Student: I want to learn what makes a nanobody better against one particular target. The target is the Cyclic-phosphate processing Receiver domain-containing protein from an unclassified Sarcina, and its sequence may be one domain of it. Here are the two chains.

Target: MSLYIYIDDTRKPIFTDCIWAKDYEGAITAVENNAKDNHLIIDFDHDLGTEKTGYDLAKWLVANQYTGDFRVHSMYPVGHKNISDLLKQYGWREFY

Starting nanobody: EVQLVESGGGLVQAGGSLRLSCVASGITLENSINAWYRQPPGNERDWVATILREYTFYADSVKGRFTVSRDNAKNTLYLQMNSLEPEDTATYYCWDNYEDIWGQGTLVTVSS

Folding the sequences together gives this model.
């Protein structure tokens, strides 16, 4: 099965058949609870309203050898580029 | 010119089927999030189904009855609607996330 994890501290997901994670810890929990049984599809934001960012999450995913598909909906171009470049280097596929 | 054009709507009896099409021009649908939404008469636009690559997602009200698909060679999004109910009556719109554009809509009327 596949699972869409939408990560944003304030803005609603674009559809409801997903997990809405509102911060770094929520995203980690969603991944840990579901990645064994599901292909991961992660929709990142950079600014999560805390010290940890979407880039910190991307680093954590790579460090723990997760893979999947991703997009970045952040309006911050540097944050978008950092997440995208890292994940692509480690086998993730970007969609838009 | 970038546009999405829906077709295939019409009048159908409850329990029947329809297949909607959405042809894209000026953009490529592959690797984008595409979706169907619907607007019942006098109501807000509601999400129906989403496709990205091979992955599909559905509103609870249509799961098991509707199937979204995409033919990348034809740059066309489809919605197969089976076991139609009067509550499915709405104008159906396709949407492309990357360009944030909508089609003009196609009306589906399901009679009881």
């Amino acid at each position: 099965m596949s699972l869409y994890i939408y990560i944003d501290d304030t803005r609603k997901p674009i559809f409801t058949d997903c997990i809405w994670a509102k911060d770094y810890e929520g995203a980690i929990t969603a991944v840990e609870n579901n990645a064994k049984d599901n292909h991961l599809i992660i929709d990142f934001d950079h600014d999560l309203g805390t010290e940890k960012t979407g880039y910190d999450l991307a680093k954590w995913l790579v460090a723990n050898q997760y893979t999947g598909d991703f997009r970045v909906h952040s309006m911050y171009p540097v944050g978008h580029k950092n997440i995208s470049d890292l994940l692509k280097q480690y086998g993730w596929r970007e969609f838009y | 010119e970038v546009q999405l054009v829906e077709s295939g709507g019409g009048l159908v009896q409850a329990g029947g089927s329809l297949r909607l099409s959405c042809v894209a021009s000026g953009i490529t649908l592959e690797n984008s999030i595409n979706a169907w939404y619907r607007q019942p008469p006098g109501n807000e636009r509601d999400w129906v189904a989403t496709i990205l690559r091979e992955y599909t997602f559905y509103a609870d009200s249509v799961k098991g009855r509707f199937t979204v698909s995409r033919d990348n060679a034809k740059n066309t999004l489809y919605l197969q609607m089976n076991s139609l109910e009067p509550e499915d009556t709405a104008t159906y719109y396709c949407w492309d996330n990357y360009e944030d554009i909508w089609g003009q809509g196609t009306l589906v009327t399901v009679s009881s």

How does the starting design sit?

Tutor: Keep in mind that every structure and every ranking we discuss comes from a model's prediction, and none of it from an experiment. Residue numbers simply count along each chain, not by an antibody scheme.

In the predicted pose, the binder covers target strand residues such as Y4, H39, I41 and D69, a loop at I14 to D17, and the target's tail, R93 to Y96. Its second binding loop, CDR2, does much of the work. There, L52 rests against target Y4, I41 and F95. R53 pairs with D69 and hydrogen-bonds to the backbone of E94, but sits near R93, which has the same charge. E54 forms a salt bridge with R93. Y55 lies against S2, H39 and I41 and hydrogen-bonds to H39 and D69, while F57 covers Y4, F15 and D17.

In CDR1, the first loop, N31 and I33 each make a backbone-to-backbone hydrogen bond with target Y96, and I33's side chain touches I14 and F95. In CDR3, W95 meets I14 and Y98 meets Y96. From the framework, Y37 hydrogen-bonds to the backbone of I14, W47 lies against F15 and D17, and K63 pairs with D17.

Student: The first round is Y to R at position 55, in CDR2. A flat, polar aromatic gives way to a long, positively charged chain. What happens?

Tutor: It ranks far lower, so the starting design remains the parent. Y55 combines contact with S2, H39 and I41 and hydrogen bonds to H39 and D69. With R55 the model settles on no pose it trusts, so there are no new contacts to read. Arginine probably can't replace the aromatic surface, even with the acidic D69 nearby.

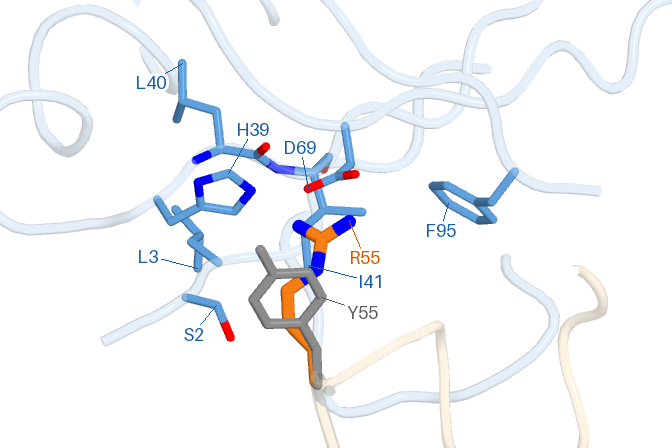
Close-up of Y55R laid onto the earlier design's pose, with the old side chain in gray, the new one in orange and target residues, including H39, I41 and D69, in blue. Dashes in these pictures mark polar contacts in a single prediction; the description keeps to bonds found in a majority of the models.

Student: Next comes Y to L at position 98, in CDR3. The ring goes, but the residue stays greasy.

Tutor: This one ranks level with the parent, which stays in place. Y98 rests against target Y96, and L98 has only marginal contact with it. The likely reading is that this aromatic contact contributes little to the predicted binding.

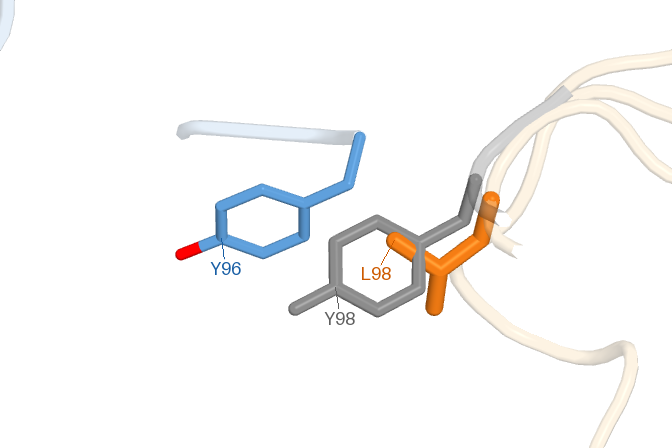
Close-up of Y98L beside target Y96.

Student: Then N to D at position 31, in CDR1, which adds a negative charge at almost the same size.

Tutor: Again there is no real difference in rank, and the parent is kept. The hydrogen bond between N31 and target Y96 runs backbone to backbone, and D31 still makes it. That probably explains the tolerance, since the side chain isn't part of the bond.

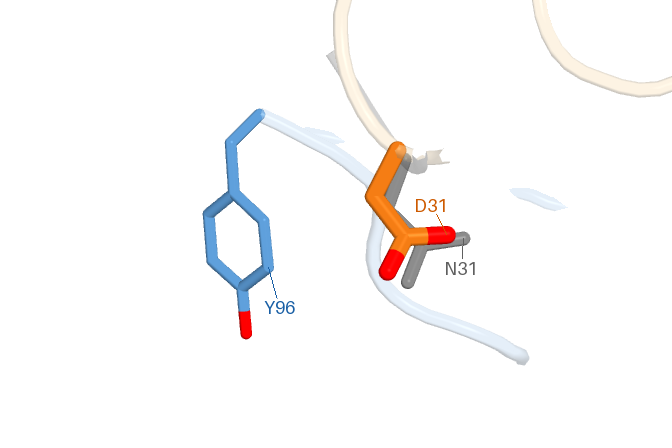
Close-up of N31D beside target Y96.

Student: What about F to P at position 57, towards the end of CDR2? A large aromatic becomes a small, rigid residue.

Tutor: It ranks far lower, and the parent doesn't change. F57 lies across target Y4, F15 and D17. With P57, the model offers no reliable placement. Proline is much smaller and has no aromatic ring, so it probably can't fill that space.

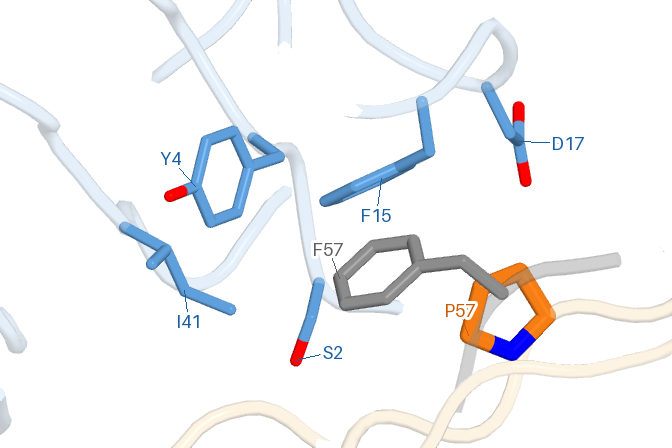
Close-up of F57P, with target residues including Y4, F15 and D17.

Student: Now a round with two replacements: R to F at position 53 in CDR2, and Y to P at position 98 in CDR3.

Tutor: The pair ranks higher and becomes the new parent. R53 has a salt bridge with target D69 and a hydrogen bond to the backbone of E94, but it also sits close to the like-charged R93. F53 gives up those polar links and lies against D69, R93, E94 and F95. P98 still touches Y96, as Y98 does. Removing the clash of charges with R93 may help, but the two changes arrive together, so neither can claim the gain.

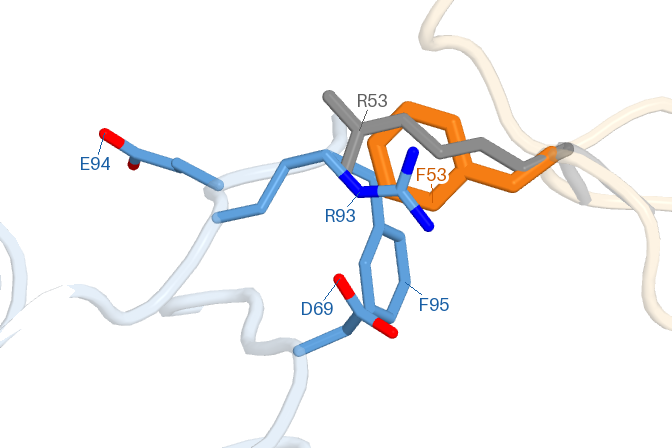
Close-up of R53F, with target D69, R93, E94 and F95.

Student: On this new parent, the next replacement is I to P at position 33, in CDR1.

Tutor: It ranks lower, so the parent holds. I33 now touches target I14, R71 and F95, and shares the backbone hydrogen bond with Y96. P33 keeps only F95 and loses the bond. Elsewhere, N97 gains a hydrogen bond to R71, but F53 loses its contact with E94, Y55 its bond to D69 and K63 its salt bridge with D17. Proline lacks the backbone hydrogen that other residues carry, which probably makes it a poor fit where the backbone does the bonding.

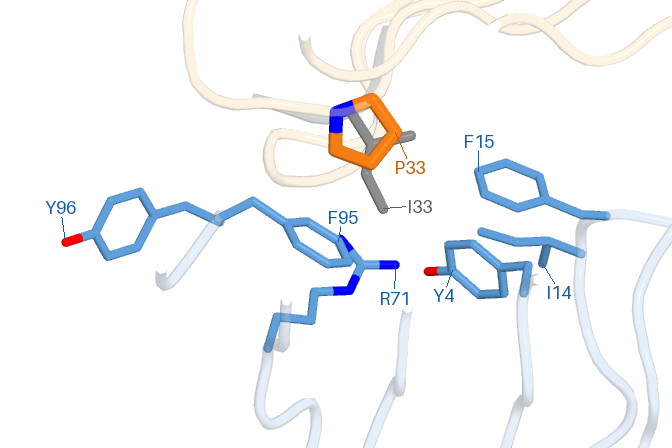
Close-up of I33P, with target residues including I14, R71, F95 and Y96.

Student: Two CDR2 positions change next: L to Y at position 52 and F to L at position 57.

Tutor: Together they rank far lower, and the parent stays. L52 sits against target Y4, I41 and F95, and F57 against Y4, F15 and D17. Neither new side chain gets a placement the model trusts. Tyrosine may be too bulky at 52, and leucine may cover too little at 57, but this round can't tell us which matters.

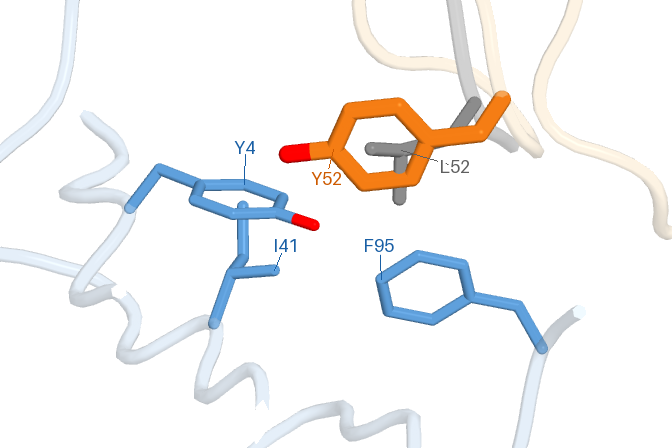
Close-up of L52Y, with target Y4, I41 and F95.

Student: Suppose position 52 changes alone, from L to K?

Tutor: That ranks far lower too, and the parent is unchanged. This time the result belongs to position 52 by itself. L52's neighbors on the target, Y4, I41 and F95, are largely greasy, and the model finds no dependable pose with K52. A charged side chain probably pays too much to sit among them.

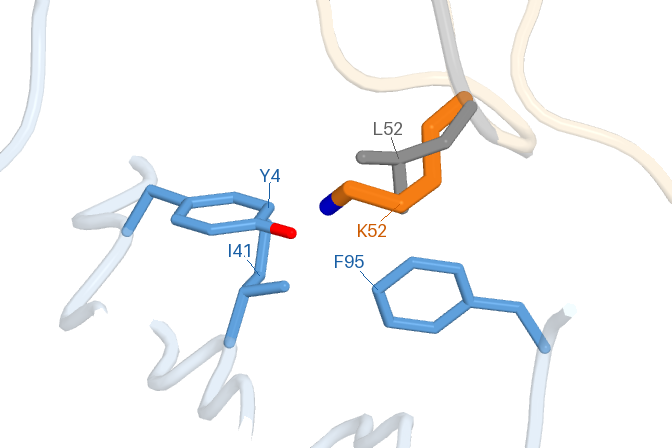
Close-up of L52K, with target Y4, I41 and F95.

Student: Back to CDR1, then, with I to E at position 33. Here a greasy residue becomes a negatively charged one.

Tutor: It ranks far lower, and the parent remains. I33 lies against target I14, R71 and F95, and with E33 that arrangement is no longer predicted with any confidence. R71 might seem a partner for the new charge, but any such attraction doesn't rescue the design. The cost of placing a charge beside I14 and F95 is the likelier influence.

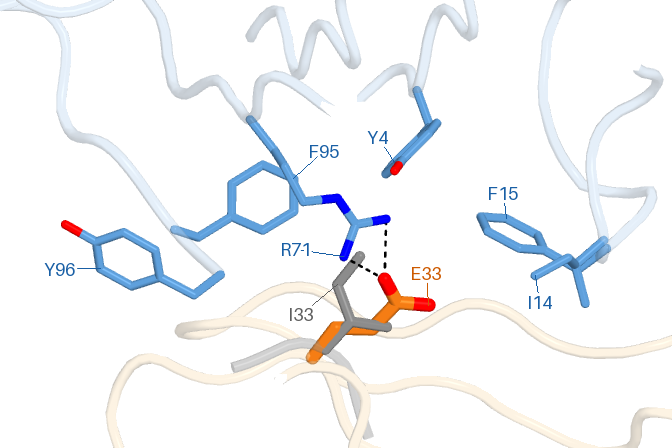
Close-up of I33E, with target residues including I14, R71, F95 and Y96.

Student: The next round pairs F to W at position 53 with F to L at position 57. One aromatic grows, and the other is lost.

Tutor: The combination ranks far lower, so we keep the parent. F53 spans target D69, R93, E94 and F95, while F57 covers Y4, F15 and D17. The model gives neither W53 nor L57 a trustworthy position. Losing the ring at 57 is a plausible cause, but W53 isn't tested alone here, so its own effect stays unknown.

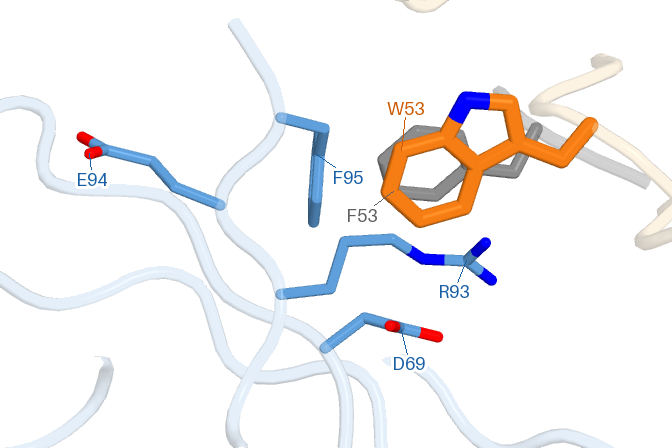
Close-up of F53W, with target D69, R93, E94 and F95.

Student: Position 33 again, now I to G. That removes the side chain altogether.

Tutor: It ranks far lower, and the parent stands. G33 keeps the backbone hydrogen bond with target Y96 but loses I33's contacts with I14, R71 and F95. Y37 also loses its hydrogen bond to the backbone of I14. So the backbone bond isn't enough by itself, and the greasy side chain seems to matter a good deal.

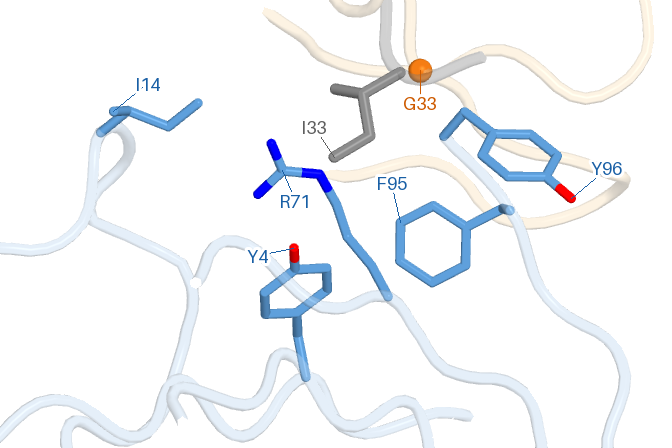
Close-up of I33G, with target residues including I14, R71, F95 and Y96.

Student: What if position 53 goes from F to K, bringing a positive charge back to that spot?

Tutor: It ranks lower, and the parent carries on. K53 still reaches target D69, R93 and F95, but it loses E94 and puts its charge near the like-charged R93. Y55 gains a hydrogen bond to R93, which doesn't make up the difference. Repulsion from R93, along with the lost aromatic surface, is a reasonable explanation.

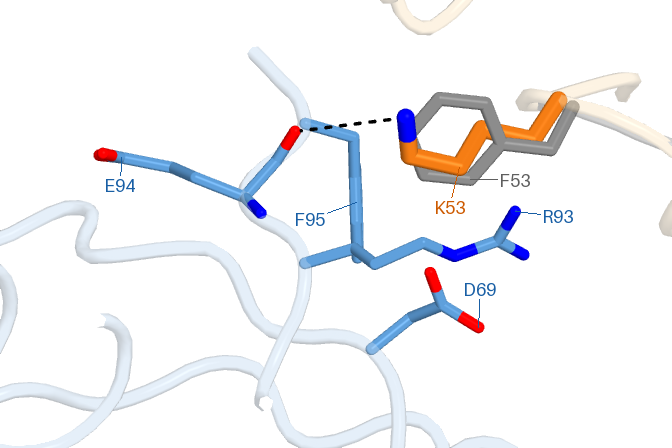
Close-up of F53K, with target D69, R93, E94 and F95.

Student: Another double follows: F to W at position 53 and F to G at position 57.

Tutor: This also ranks far lower, leaving the parent as it is. The contacts of F53 with D69, R93, E94 and F95, and of F57 with Y4, F15 and D17, have no reliable counterpart in the new model. Glycine has no side chain to cover what F57 covers, which may well be the larger problem. Still, tryptophan at 53 is once more tied to a change at 57, so it can't be judged.

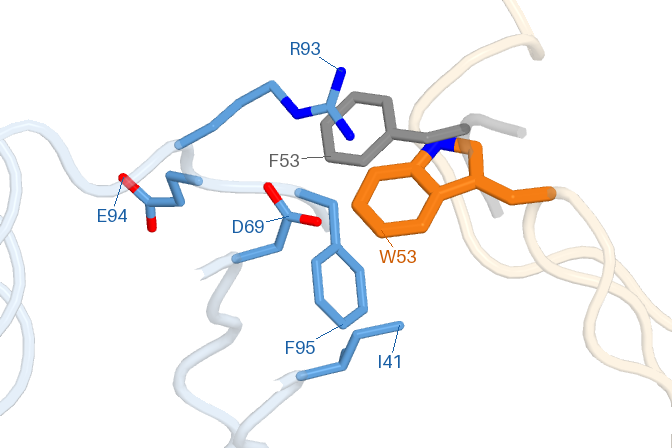
Close-up of F53W, with target residues including D69, R93, E94 and F95.

Student: Next is L to V at position 52, a slightly smaller greasy side chain.

Tutor: It ranks higher, and V52 joins the parent. The contacts don't explain why. L52 touches target Y4, I41 and F95, whereas V52 touches only F95. I33 loses I14, and Y55 loses its hydrogen bond to D69. The one gain is N97 resting against Y96. What we can say is that valine keeps the greasy character that lysine lacks.

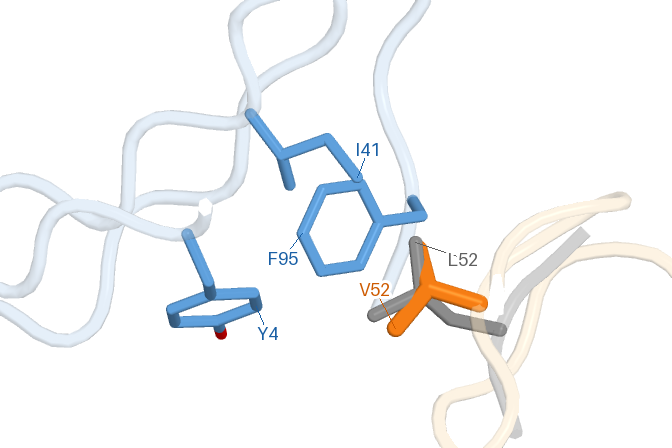
Close-up of L52V, with target Y4, I41 and F95.

Student: With V52 in place, position 33 goes from I to L. The two side chains have the same atoms in a different shape.

Tutor: That ranks higher, and L33 enters the parent. I33 touches target R71 and F95 in this context. L33 gives up R71 but reaches Y4, I14 and F95, and it keeps the backbone hydrogen bond with Y96. Leucine's shape probably suits these greasy neighbors better.

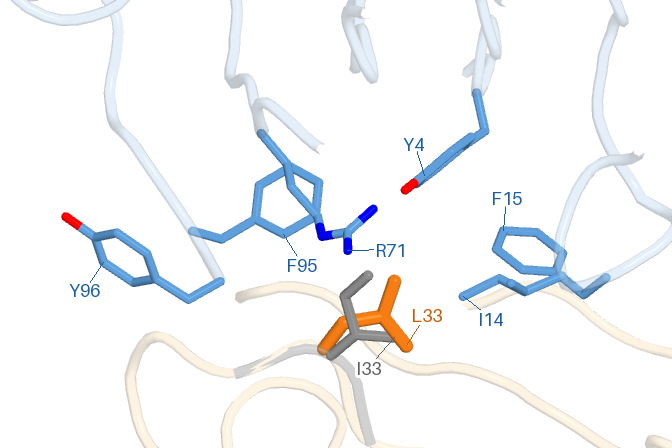
Close-up of I33L, with target residues including Y4, I14, F95 and Y96.

Student: Then two at once: L back to I at position 33, and N to L at position 97 in CDR3.

Tutor: They rank far lower, so the parent keeps both L33 and N97. I33 holds only F95, without the backbone bond to Y96. L97 makes just fleeting contact with I14, R71 and Y96, where N97 rests against Y96. W95 also loses I14. The drop looks larger than the L-to-I change alone would suggest, so L97 may be adding harm, but no round isolates it.

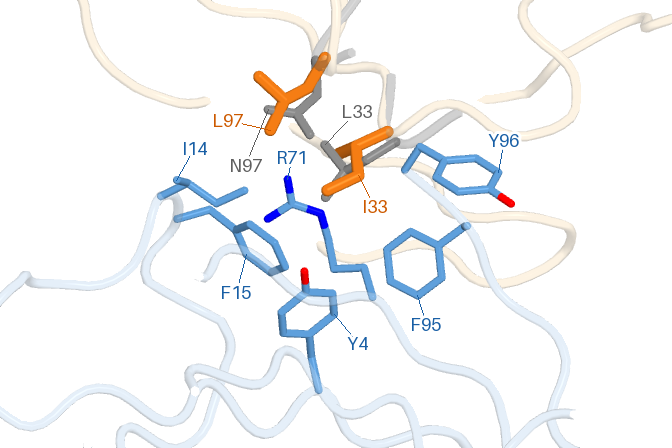
Close-up of L33I and N97L, with target residues including I14, R71, F95 and Y96.

Student: Another pair: Y to K at position 58, at the end of CDR2, and P to A at position 98 in CDR3.

Tutor: The result is about level, and the parent is retained. Residue 58 hydrogen-bonds to target D17 through its own backbone, and K58 still does. A98 touches Y96 much as P98 does. S32 gains a hydrogen bond to the backbone of Y96 and V52 reaches I41, while K63 loses its salt bridge with D17. With the main contacts at both sites kept, a small net effect makes sense.

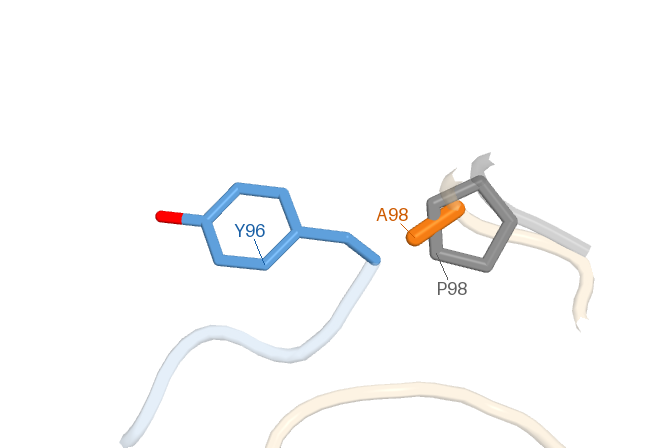
Close-up of P98A beside target Y96.

Student: What about E to L at position 54, in CDR2? A negative charge becomes a greasy side chain.

Tutor: It ranks about the same, and the parent keeps E54. L54 loses the salt bridge with target R93 and finds no lasting contact of its own, and F53 loses E94. Salt bridges at the surface often add little, because both charges are also comfortable in water, and that may be the case here.

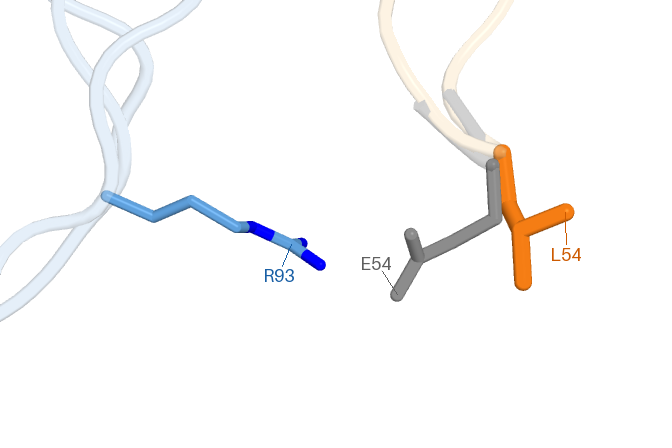
Close-up of E54L beside target R93.

Student: And L to G at position 33, on the present parent?

Tutor: It ranks far lower, and the parent is untouched. G33 keeps the backbone hydrogen bond with Y96 but loses every side-chain contact L33 has with Y4, I14 and F95. This matches the earlier glycine at the same position, and again suggests that the side chain is what counts.

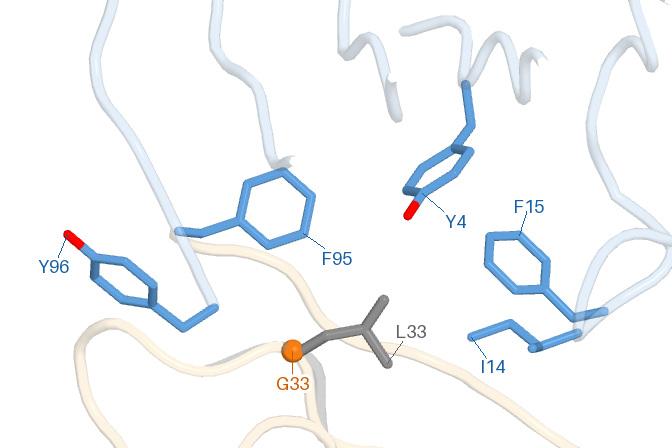
Close-up of L33G, with target residues including Y4, I14, F95 and Y96.

Student: So which design comes out on top, and how does it compare with the start?

Tutor: The parent we now hold is the overall best, and it ranks far higher than the starting design. It carries I to L at 33, L to V at 52, R to F at 53 and Y to P at 98.

Final nanobody: EVQLVESGGGLVQAGGSLRLSCVASGITLENSLNAWYRQPPGNERDWVATIVFEYTFYADSVKGRFTVSRDNAKNTLYLQMNSLEPEDTATYYCWDNPEDIWGQGTLVTVSS

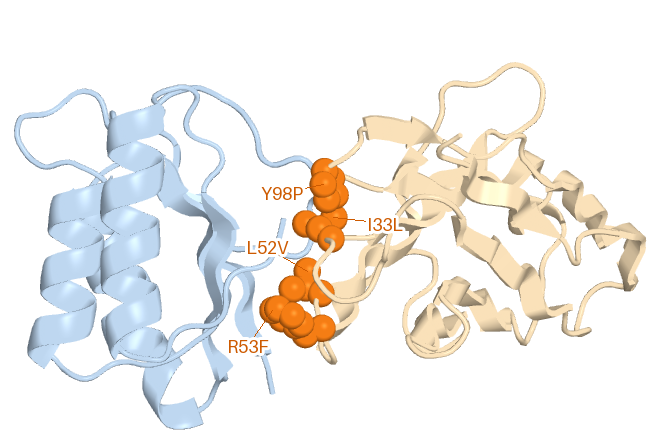
The whole final complex, with the target in pale blue, the binder in pale orange and the side chains that differ from the start as orange spheres.

Student: What does this target want from a binder, then?

Tutor: The predictions favor a greasy and aromatic core built from CDR1 and CDR2. At position 33 they favor leucine, set against target Y4, I14 and F95. Glycine, proline and glutamate all rank lower there, even though glycine keeps the backbone bond to Y96.

Position 52 favors a modest greasy side chain, with valine ahead of leucine, and lysine is one to avoid. Position 53 favors phenylalanine over lysine beside R93. Its first gain over arginine comes together with the change at 98, and tryptophan is never tried by itself.

Keep Y55, which offers both a ring and hydrogen bonding near H39; arginine fares badly there. Keep F57 over Y4, F15 and D17, since proline alone is very costly. Leucine and glycine at 57 also appear in poor designs, but always with a second change.

Other positions look more forgiving. Position 31 tolerates aspartate, and 54 tolerates losing its salt bridge. Position 98 accepts leucine on the starting design, and alanine when paired with K58. N97 is best left alone for now, because its only replacement comes with another change.

The broad lesson is to fill the greasy surface around Y4, I14, I41 and F95 with side chains that fit, and to keep charges out of it. Don't count on a single salt bridge or backbone bond to carry the design. Whether any of these designs really binds is still unknown.